The target is the peptidase C51 domain-containing protein from Virgisporangium ochraceum.

Target sequence: MRSRIMRMARLLAVFSFSGVLVATACPQPAVADPYNCSCVTYARSKTGLLGGPPTAAGYTETAMNERGYVRVSPRPGTIMVWDRNRKGAGAAGHMAIVTGAAYNGQTRKWTIDVRHVNWNGNCGEHPLRFTGASGMADWGNLDGVNFYFRR

Starting binder sequence: QRRTFKVDIEGDGDEIEMEAETFKSFVASLSQAQLKQLVESAKAQGVEFDEGLTPDQEVEQFKEFVRELQ

A model of the two together, with the target as the first chain:
Amino acid sequence: MRSRIMRMARLLAVFSFSGVLVATACPQPAVADPYNCSCVTYARSKTGLLGGPPTAAGYTETAMNERGYVRVSPRPGTIMVWDRNRKGAGAAGHMAIVTGAAYNGQTRKWTIDVRHVNWNGNCGEHPLRFTGASGMADWGNLDGVNFYFRR
Amino acid sequence: QRRTFKVDIEGDGDEIEMEAETFKSFVASLSQAQLKQLVESAKAQGVEFDEGLTPDQEVEQFKEFVRELQ
């Protein structure tokens, strides 16, 4: 294999995009699977969250409060909801289940681990990790994502 | 090899860390313009592309590389 390809593989650890990215989260695929490739269906199946809103982004704080959920700091078992067109989600938003959350007081960053389906068309249940920017002590507070737990 | 790929989607220091299969899906979801930005980011990190490629051809070479990730 050519050395160019090997160097590319070793150097693709981090990318930075300007605000032109539109990632599709929670598309509506025709392919049948346990969750019909729906991040909302997945999260509802794991938590019992009542339906209604047609997209993940429709699960606003008000909608979640109506369903018996309150906004909280991230921790295992919380539902993570992305606003439209934020943090890798498309116009439909995204939804996932938090499996791990840790705040590093030295870096002032959260590390959030989730499990979900349909991240950019990956319909299989899989993990993803988010690391908050410095100063983002509370990822549940307004930087494009919110976290909810049942009262 | 369990490589992960970090992407700062909004350029604000918030990163999404993806395993190879998730990163392949992410790349497949990008527009041509977004792929050109990703290619330029790869070049800035020292990735070399064949000489004389147009930007569209560079995108195709990059997609081939991504398909082979493990």

All structures and outcomes here are computed by a structural model, so they are plausible but untested.

## Variant 1: V7L, I9D

With V7L and I9D, predicted affinity is lower, and the starting design remains the parent sequence. Binder V7 packs against target F17, and binder I9 against target L21 and G88, but the variant finds no reliable pose. A charge in that nonpolar contact could be costly, although the reshaped side chain at position 7 may also contribute.

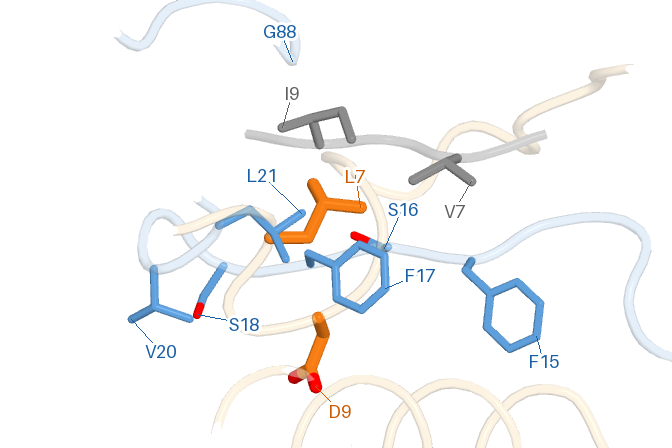
I9D and V7L on the parent pose near target F17, L21 and G88, with old side chains gray, new ones orange and target residues blue. Throughout, dashed lines are the polar contacts of just the one model drawn; the text counts only contacts that most of the models share.

## Variant 2: E10Y, G46L

The E10Y and G46L variant underperforms in silico, with no clear placement on the target. Binder E10 forms salt bridges with target R86 and K87 and hydrogen-bonds to the K87 backbone, whereas binder G46 only grazes target L11. Losing the acid seems the likelier cause, but the mutations are not separated here.

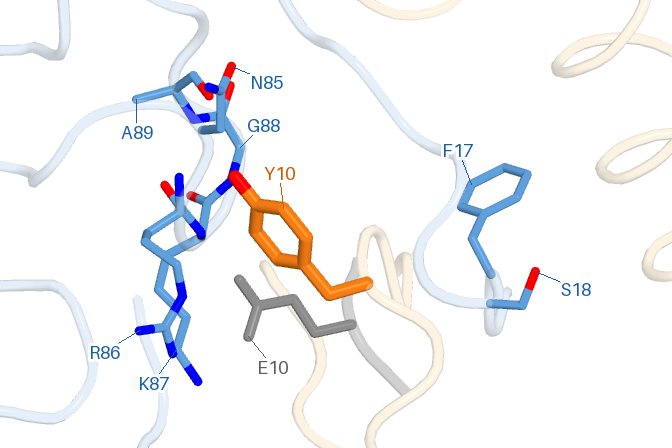
E10Y on the parent pose, beside target N85, R86, K87 and G88.

## Variant 3: E10H

E10H alone is expected to give a weaker binder, and its docking is uncertain. Histidine can hydrogen-bond but supplies no negative charge, which suggests that polarity alone does not satisfy target R86 and K87.

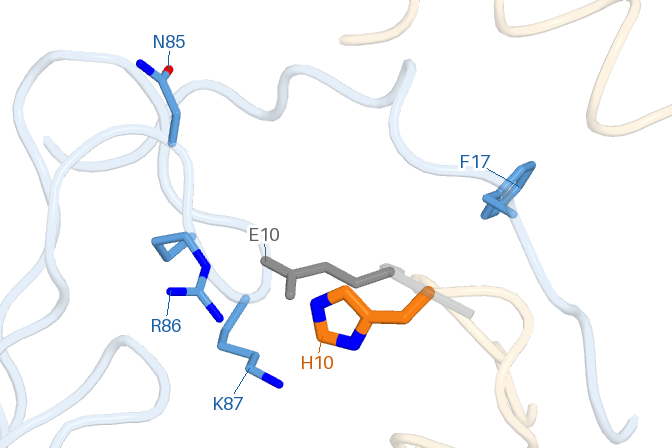
E10H on the parent pose, with target F17, N85, R86 and K87.

## Variant 4: E10R, E48A, F49Y

Combining E10R, E48A and F49Y lowers predicted affinity and leaves the complex poorly defined. Arginine would bring positive charge toward target R86 and K87, and alanine cannot keep binder E48's salt bridge to target R7. Tyrosine adds a hydroxyl where binder F49 rests on target M8. Any of these could contribute.

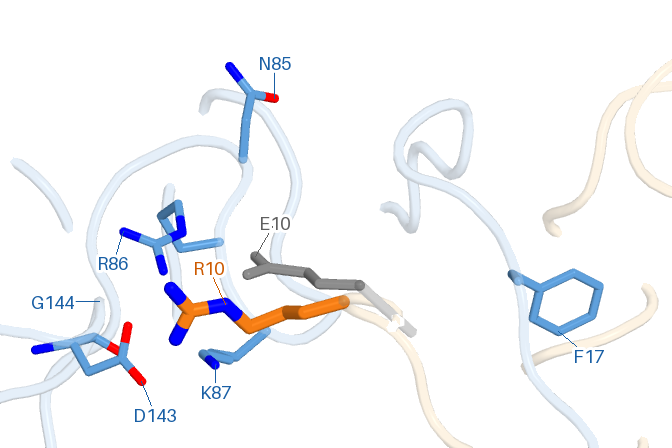
E10R on the parent pose, near target R86, K87 and D143.

## Variant 5: E15L, F23Y, E48Y

E15L, F23Y and E48Y together underperform in silico, yielding no dependable pose. In the parent sequence, binder E15 pairs its backbone with target T131, binder F23 packs on target F15, and binder E48 forms a salt bridge with target R7. Removing acids and making a packing ring more polar are both plausible costs.

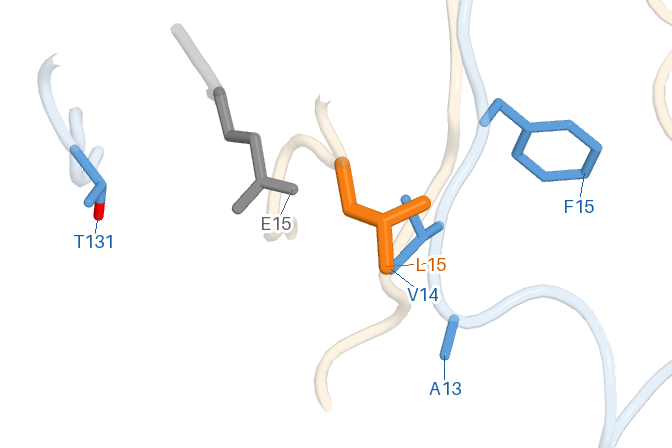
E15L on the parent pose, among target A13, V14, F15 and T131.

## Variant 6: E15D, T22D, S25G

The variant with E15D, T22D and S25G is expected to be a weaker binder, and the model cannot place it with confidence. Besides shortening the acid at binder position 15, it puts a charge where binder T22 packs on target W119 and H126. Binder S25 only brushes the target's W119 loop, but glycine there could loosen the binder's first helix.

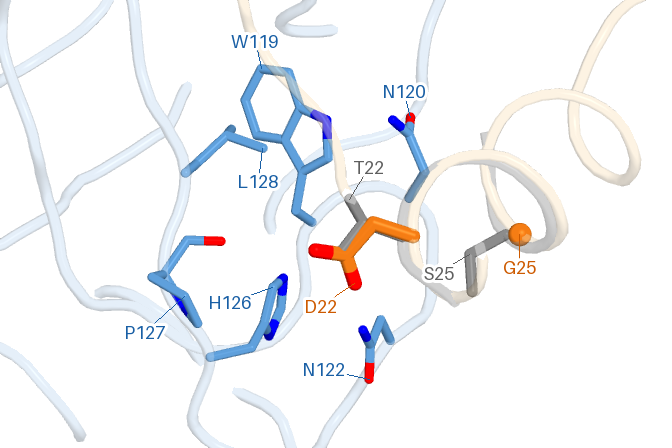
T22D and S25G on the parent pose, facing target W119, N120, N122 and H126.

## Variant 7: K6F

Predicted affinity falls with K6F. Binder K6, in the first strand, makes backbone hydrogen bonds with target A13 and F15 and packs on target V14. Phenylalanine could in principle keep those bonds, yet no convincing pose emerges, perhaps because the bulky ring fits poorly beside the paired strands.

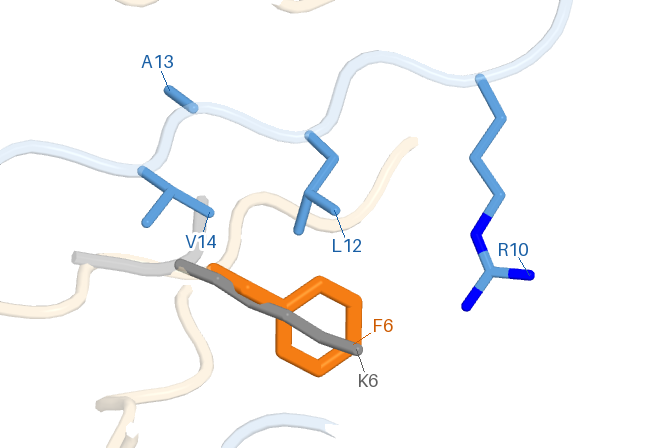
K6F beside target R10, L12, A13 and V14.

## Variant 8: G11A, G46T, F62T

Mutating G11A, G46T and F62T gives a variant that underperforms in silico and docks ambiguously. Binder G11 hydrogen-bonds through its backbone to target F17, and its loop may need glycine's flexibility. Threonine also removes the ring that binder F62 lays against target L12, and adds bulk at the marginal G46 contact. Their shares are unresolved.

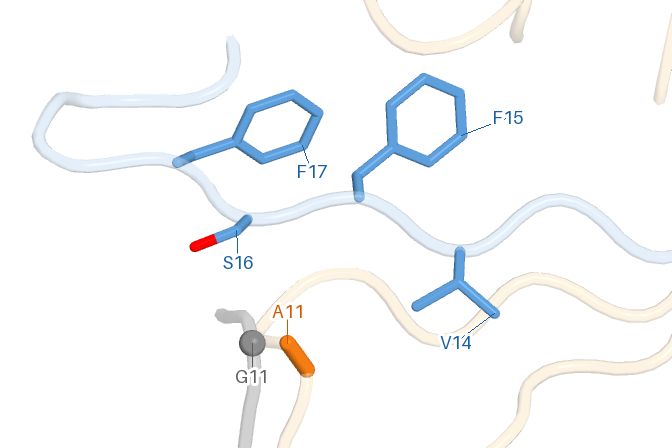
G11A alongside target V14, F15, S16 and F17.

## Variant 9: E15D

On its own, E15D lowers predicted affinity, and the binding mode becomes uncertain. The charge is unchanged and binder E15 holds target T131 through its backbone, so the contacts offer no direct explanation. Aspartate's poor preference for β-strands may unsettle that pairing.

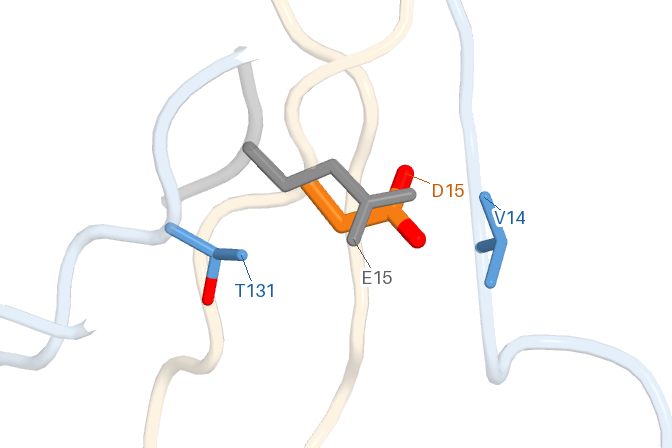
E15D on the parent pose, with target V14 and T131.

## Variant 10: D12L, F23L

D12L with F23L is expected to be a weaker binder and has no settled pose. Binder D12 forms a salt bridge with target K87 while sitting near the like-charged target D143, so leucine would remove both an attraction and a repulsion. The smaller side chain at binder position 23 may also cover target F15 less well.

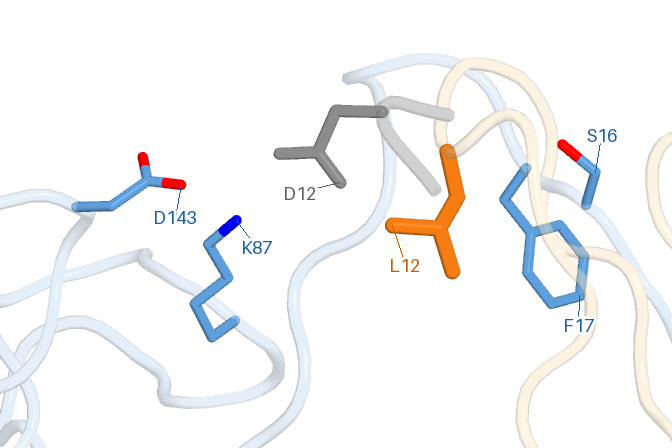
D12L on the parent pose, near target F17, K87 and D143.

## Variant 11: I16V, T22S, S25A

I16V, T22S and S25A outperform the start in silico by a wide margin, and this variant becomes the parent sequence. Binder V16 keeps isoleucine's packing on target W119, L128 and F130. Binder S22 still rests on target W119, and now hydrogen-bonds to target N122 and H126, where threonine only packed on H126. Binder A25 packs on target N120 and N122, which serine scarcely reached.

Binder M18 also gains contact with target W119, while binder L38 and F65 lose target F15 and I5, respectively. Each new side chain is smaller, so the binder may sit closer against this patch, though no single mutation can take the credit.

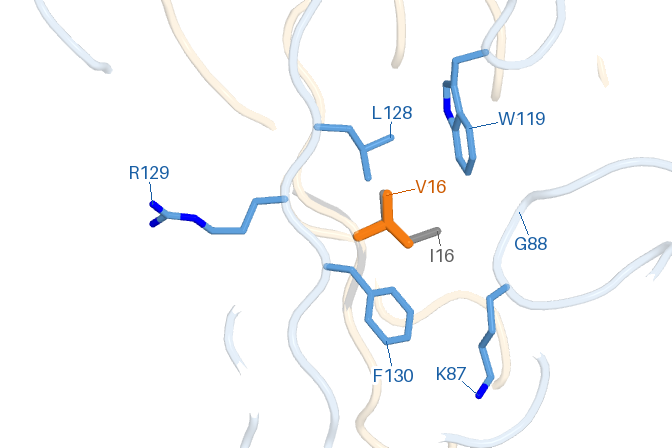
I16V against target W119, L128 and F130.

## Variant 12: R2M, E10P

With R2M and E10P, predicted affinity is much lower and no trustworthy pose remains. Binder R2 has no persistent target contact, so suspicion falls on position 10. Proline removes the acid facing target R86 and K87 and also constrains the loop.

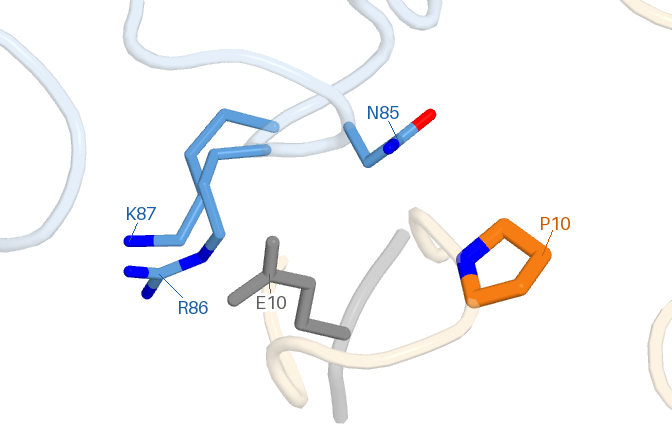
E10P on the parent pose, next to target N85, R86 and K87.

## Variant 13: G13W, E15N, E17I

G13W, E15N and E17I together underperform heavily in silico, leaving the binder's position unresolved. Binder G13 lies just within reach of target T131 and A133, where tryptophan may not fit. Binder E15 and E17 pair with the backbone of target T131 and R129. Asparagine is a poor strand former, and isoleucine removes an acid that packs against the arginine, so several explanations remain open.

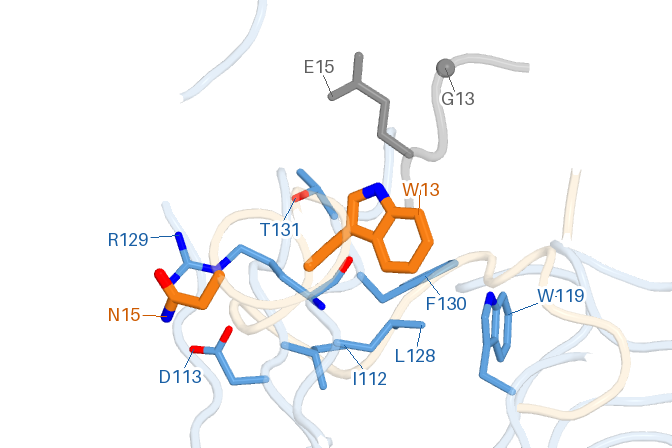
E15N and G13W on the parent pose, near target R129, F130 and T131.

## Variant 14: K6V

K6V is expected to be a stronger binder and is carried forward. In the current parent sequence, binder K6 no longer has a consistent target contact, and valine only skims target A13. The pose shifts, with the backbone of binder G13 hydrogen-bonding to target K109 and binder Q61 packing on target I5. The benefit is probably indirect: valine may stabilize the strand without the bulk of the phenylalanine tried earlier.

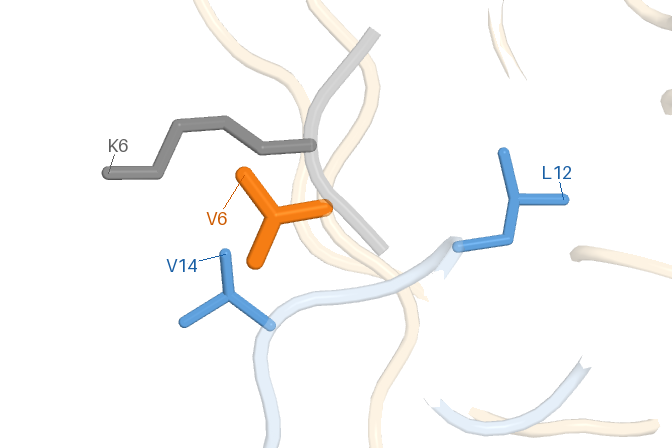
K6V with target L12 and V14.

## Variant 15: Q61N

Q61N sharply lowers predicted affinity. Binder Q61 packs on target I5 from the third helix, whereas the shorter asparagine merely brushes target R4. As the pose moves, binder A25 loses target N122 and binder E48 loses a salt bridge to target R4. Binder D50 gains contact with that arginine and binder D12 moves away from target D143, apparently without compensating. Glutamine's reach may help hold this particular pose.

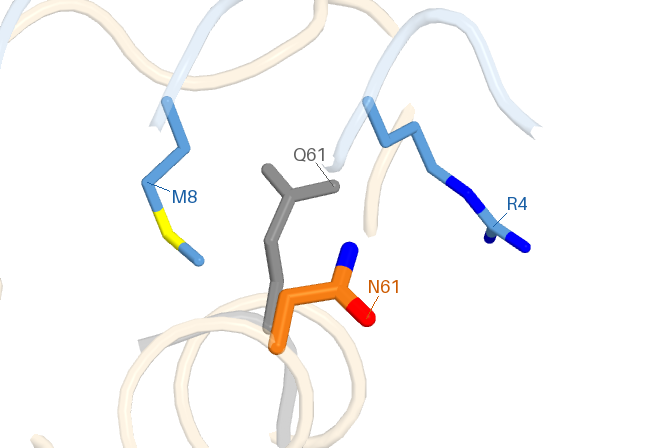
Q61N near target R4 and M8, with the parent binder laid onto the new pose.

## Variant 16: Q37E, Q45E

Predicted affinity rises with Q37E and Q45E, and both enter the parent sequence. Binder Q37 has no stable contact, but E37 packs on target I5 and hydrogen-bonds to the target M6 backbone. Binder position 45 trades packing on target L12 for a faint touch on target M8 and L11.

The pose shifts again. Binder V6 pairs its backbone with target A9 and binder V7 packs on target M6, while binder E48, Q61 and F65 lose target R4, I5 and M6, respectively. The added acids may suit this arginine-rich segment, although neither forms a salt bridge and neither is tested alone.

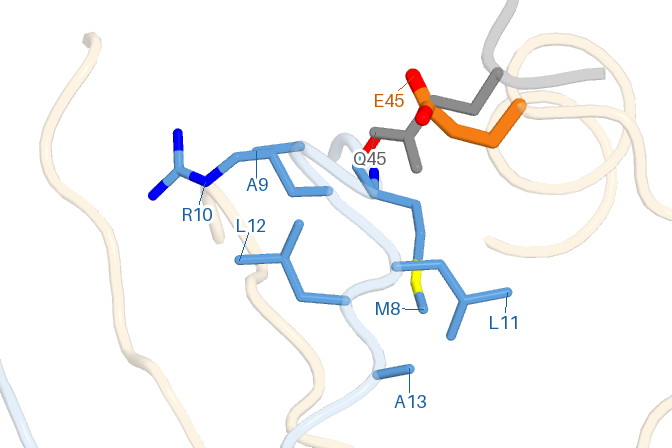
Q45E near target M8, L11 and L12.

## Variant 17: D8T, E15D, E17I

The D8T, E15D and E17I variant is expected to be a far weaker binder, with no credible pose. Binder D8 now holds target R7 by backbone pairing and a salt bridge, and threonine cannot supply the charge. Binder E15 pairs with target T131 and packs on target A9, while binder E17 lies along target R129. E15D is unfavorable alone in the starting design, so it probably contributes here too.

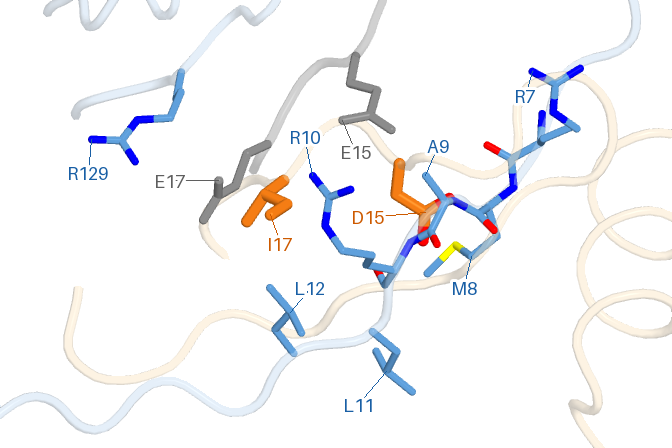
E15D and E17I on the parent pose, with target R7, A9 and R129.

## The resulting design

Variant 16 is the best overall, carrying K6V, I16V, T22S, S25A, Q37E and Q45E. Its interface is confidently modelled, and its predicted affinity is far higher than that of the start.

Final binder sequence: QRRTFVVDIEGDGDEVEMEAESFKAFVASLSQAQLKELVESAKAEGVEFDEGLTPDQEVEQFKEFVRELQ

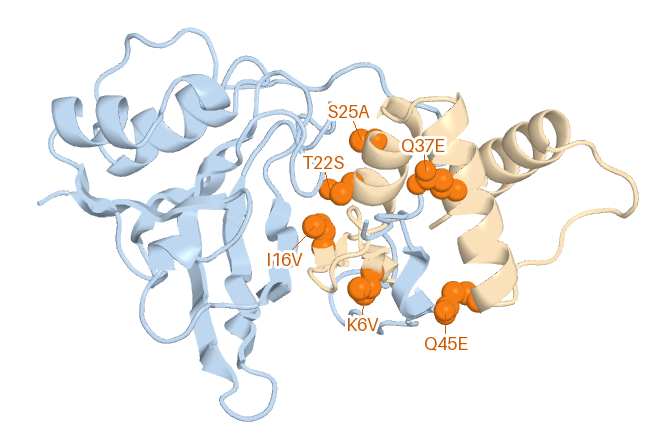
The final complex, with the target pale blue, the binder pale orange and side chains that differ from the start as orange spheres.

## What the target wants

The predictions favor an acidic binder loop against target R86 and K87, using E10, D12 and D14. The evidence is firmest for E10, since every variant replacing it underperforms, including a single substitution. Next to this loop, binder positions 15 and 17 pair with target T131 and R129. Glutamate is favored over aspartate at 15 and is worth keeping at 17.

Around target W119, the model prefers compact side chains as a set: valine at binder position 16, a hydrogen-bonding serine at 22 and alanine at 25, with M18 packing alongside.

The target's N-terminal segment changes partners between designs, so its details are less certain. In the final model it pairs with binder V6 and D8, the latter also forming a salt bridge with target R7. Binder E37 hydrogen-bonds to its backbone, and binder V7, F23, F26, L30 and L38 give target M6 and M8 a nonpolar surface.

The predictions argue against losing the acid at binder position 10, a bulky ring at 6 and aspartate at 15. They also disfavor shortening Q61, at least in the pose where it meets target I5. Charge at 9 or 22 and replacement of G11 or G13 deserve caution, though these appear only alongside other mutations.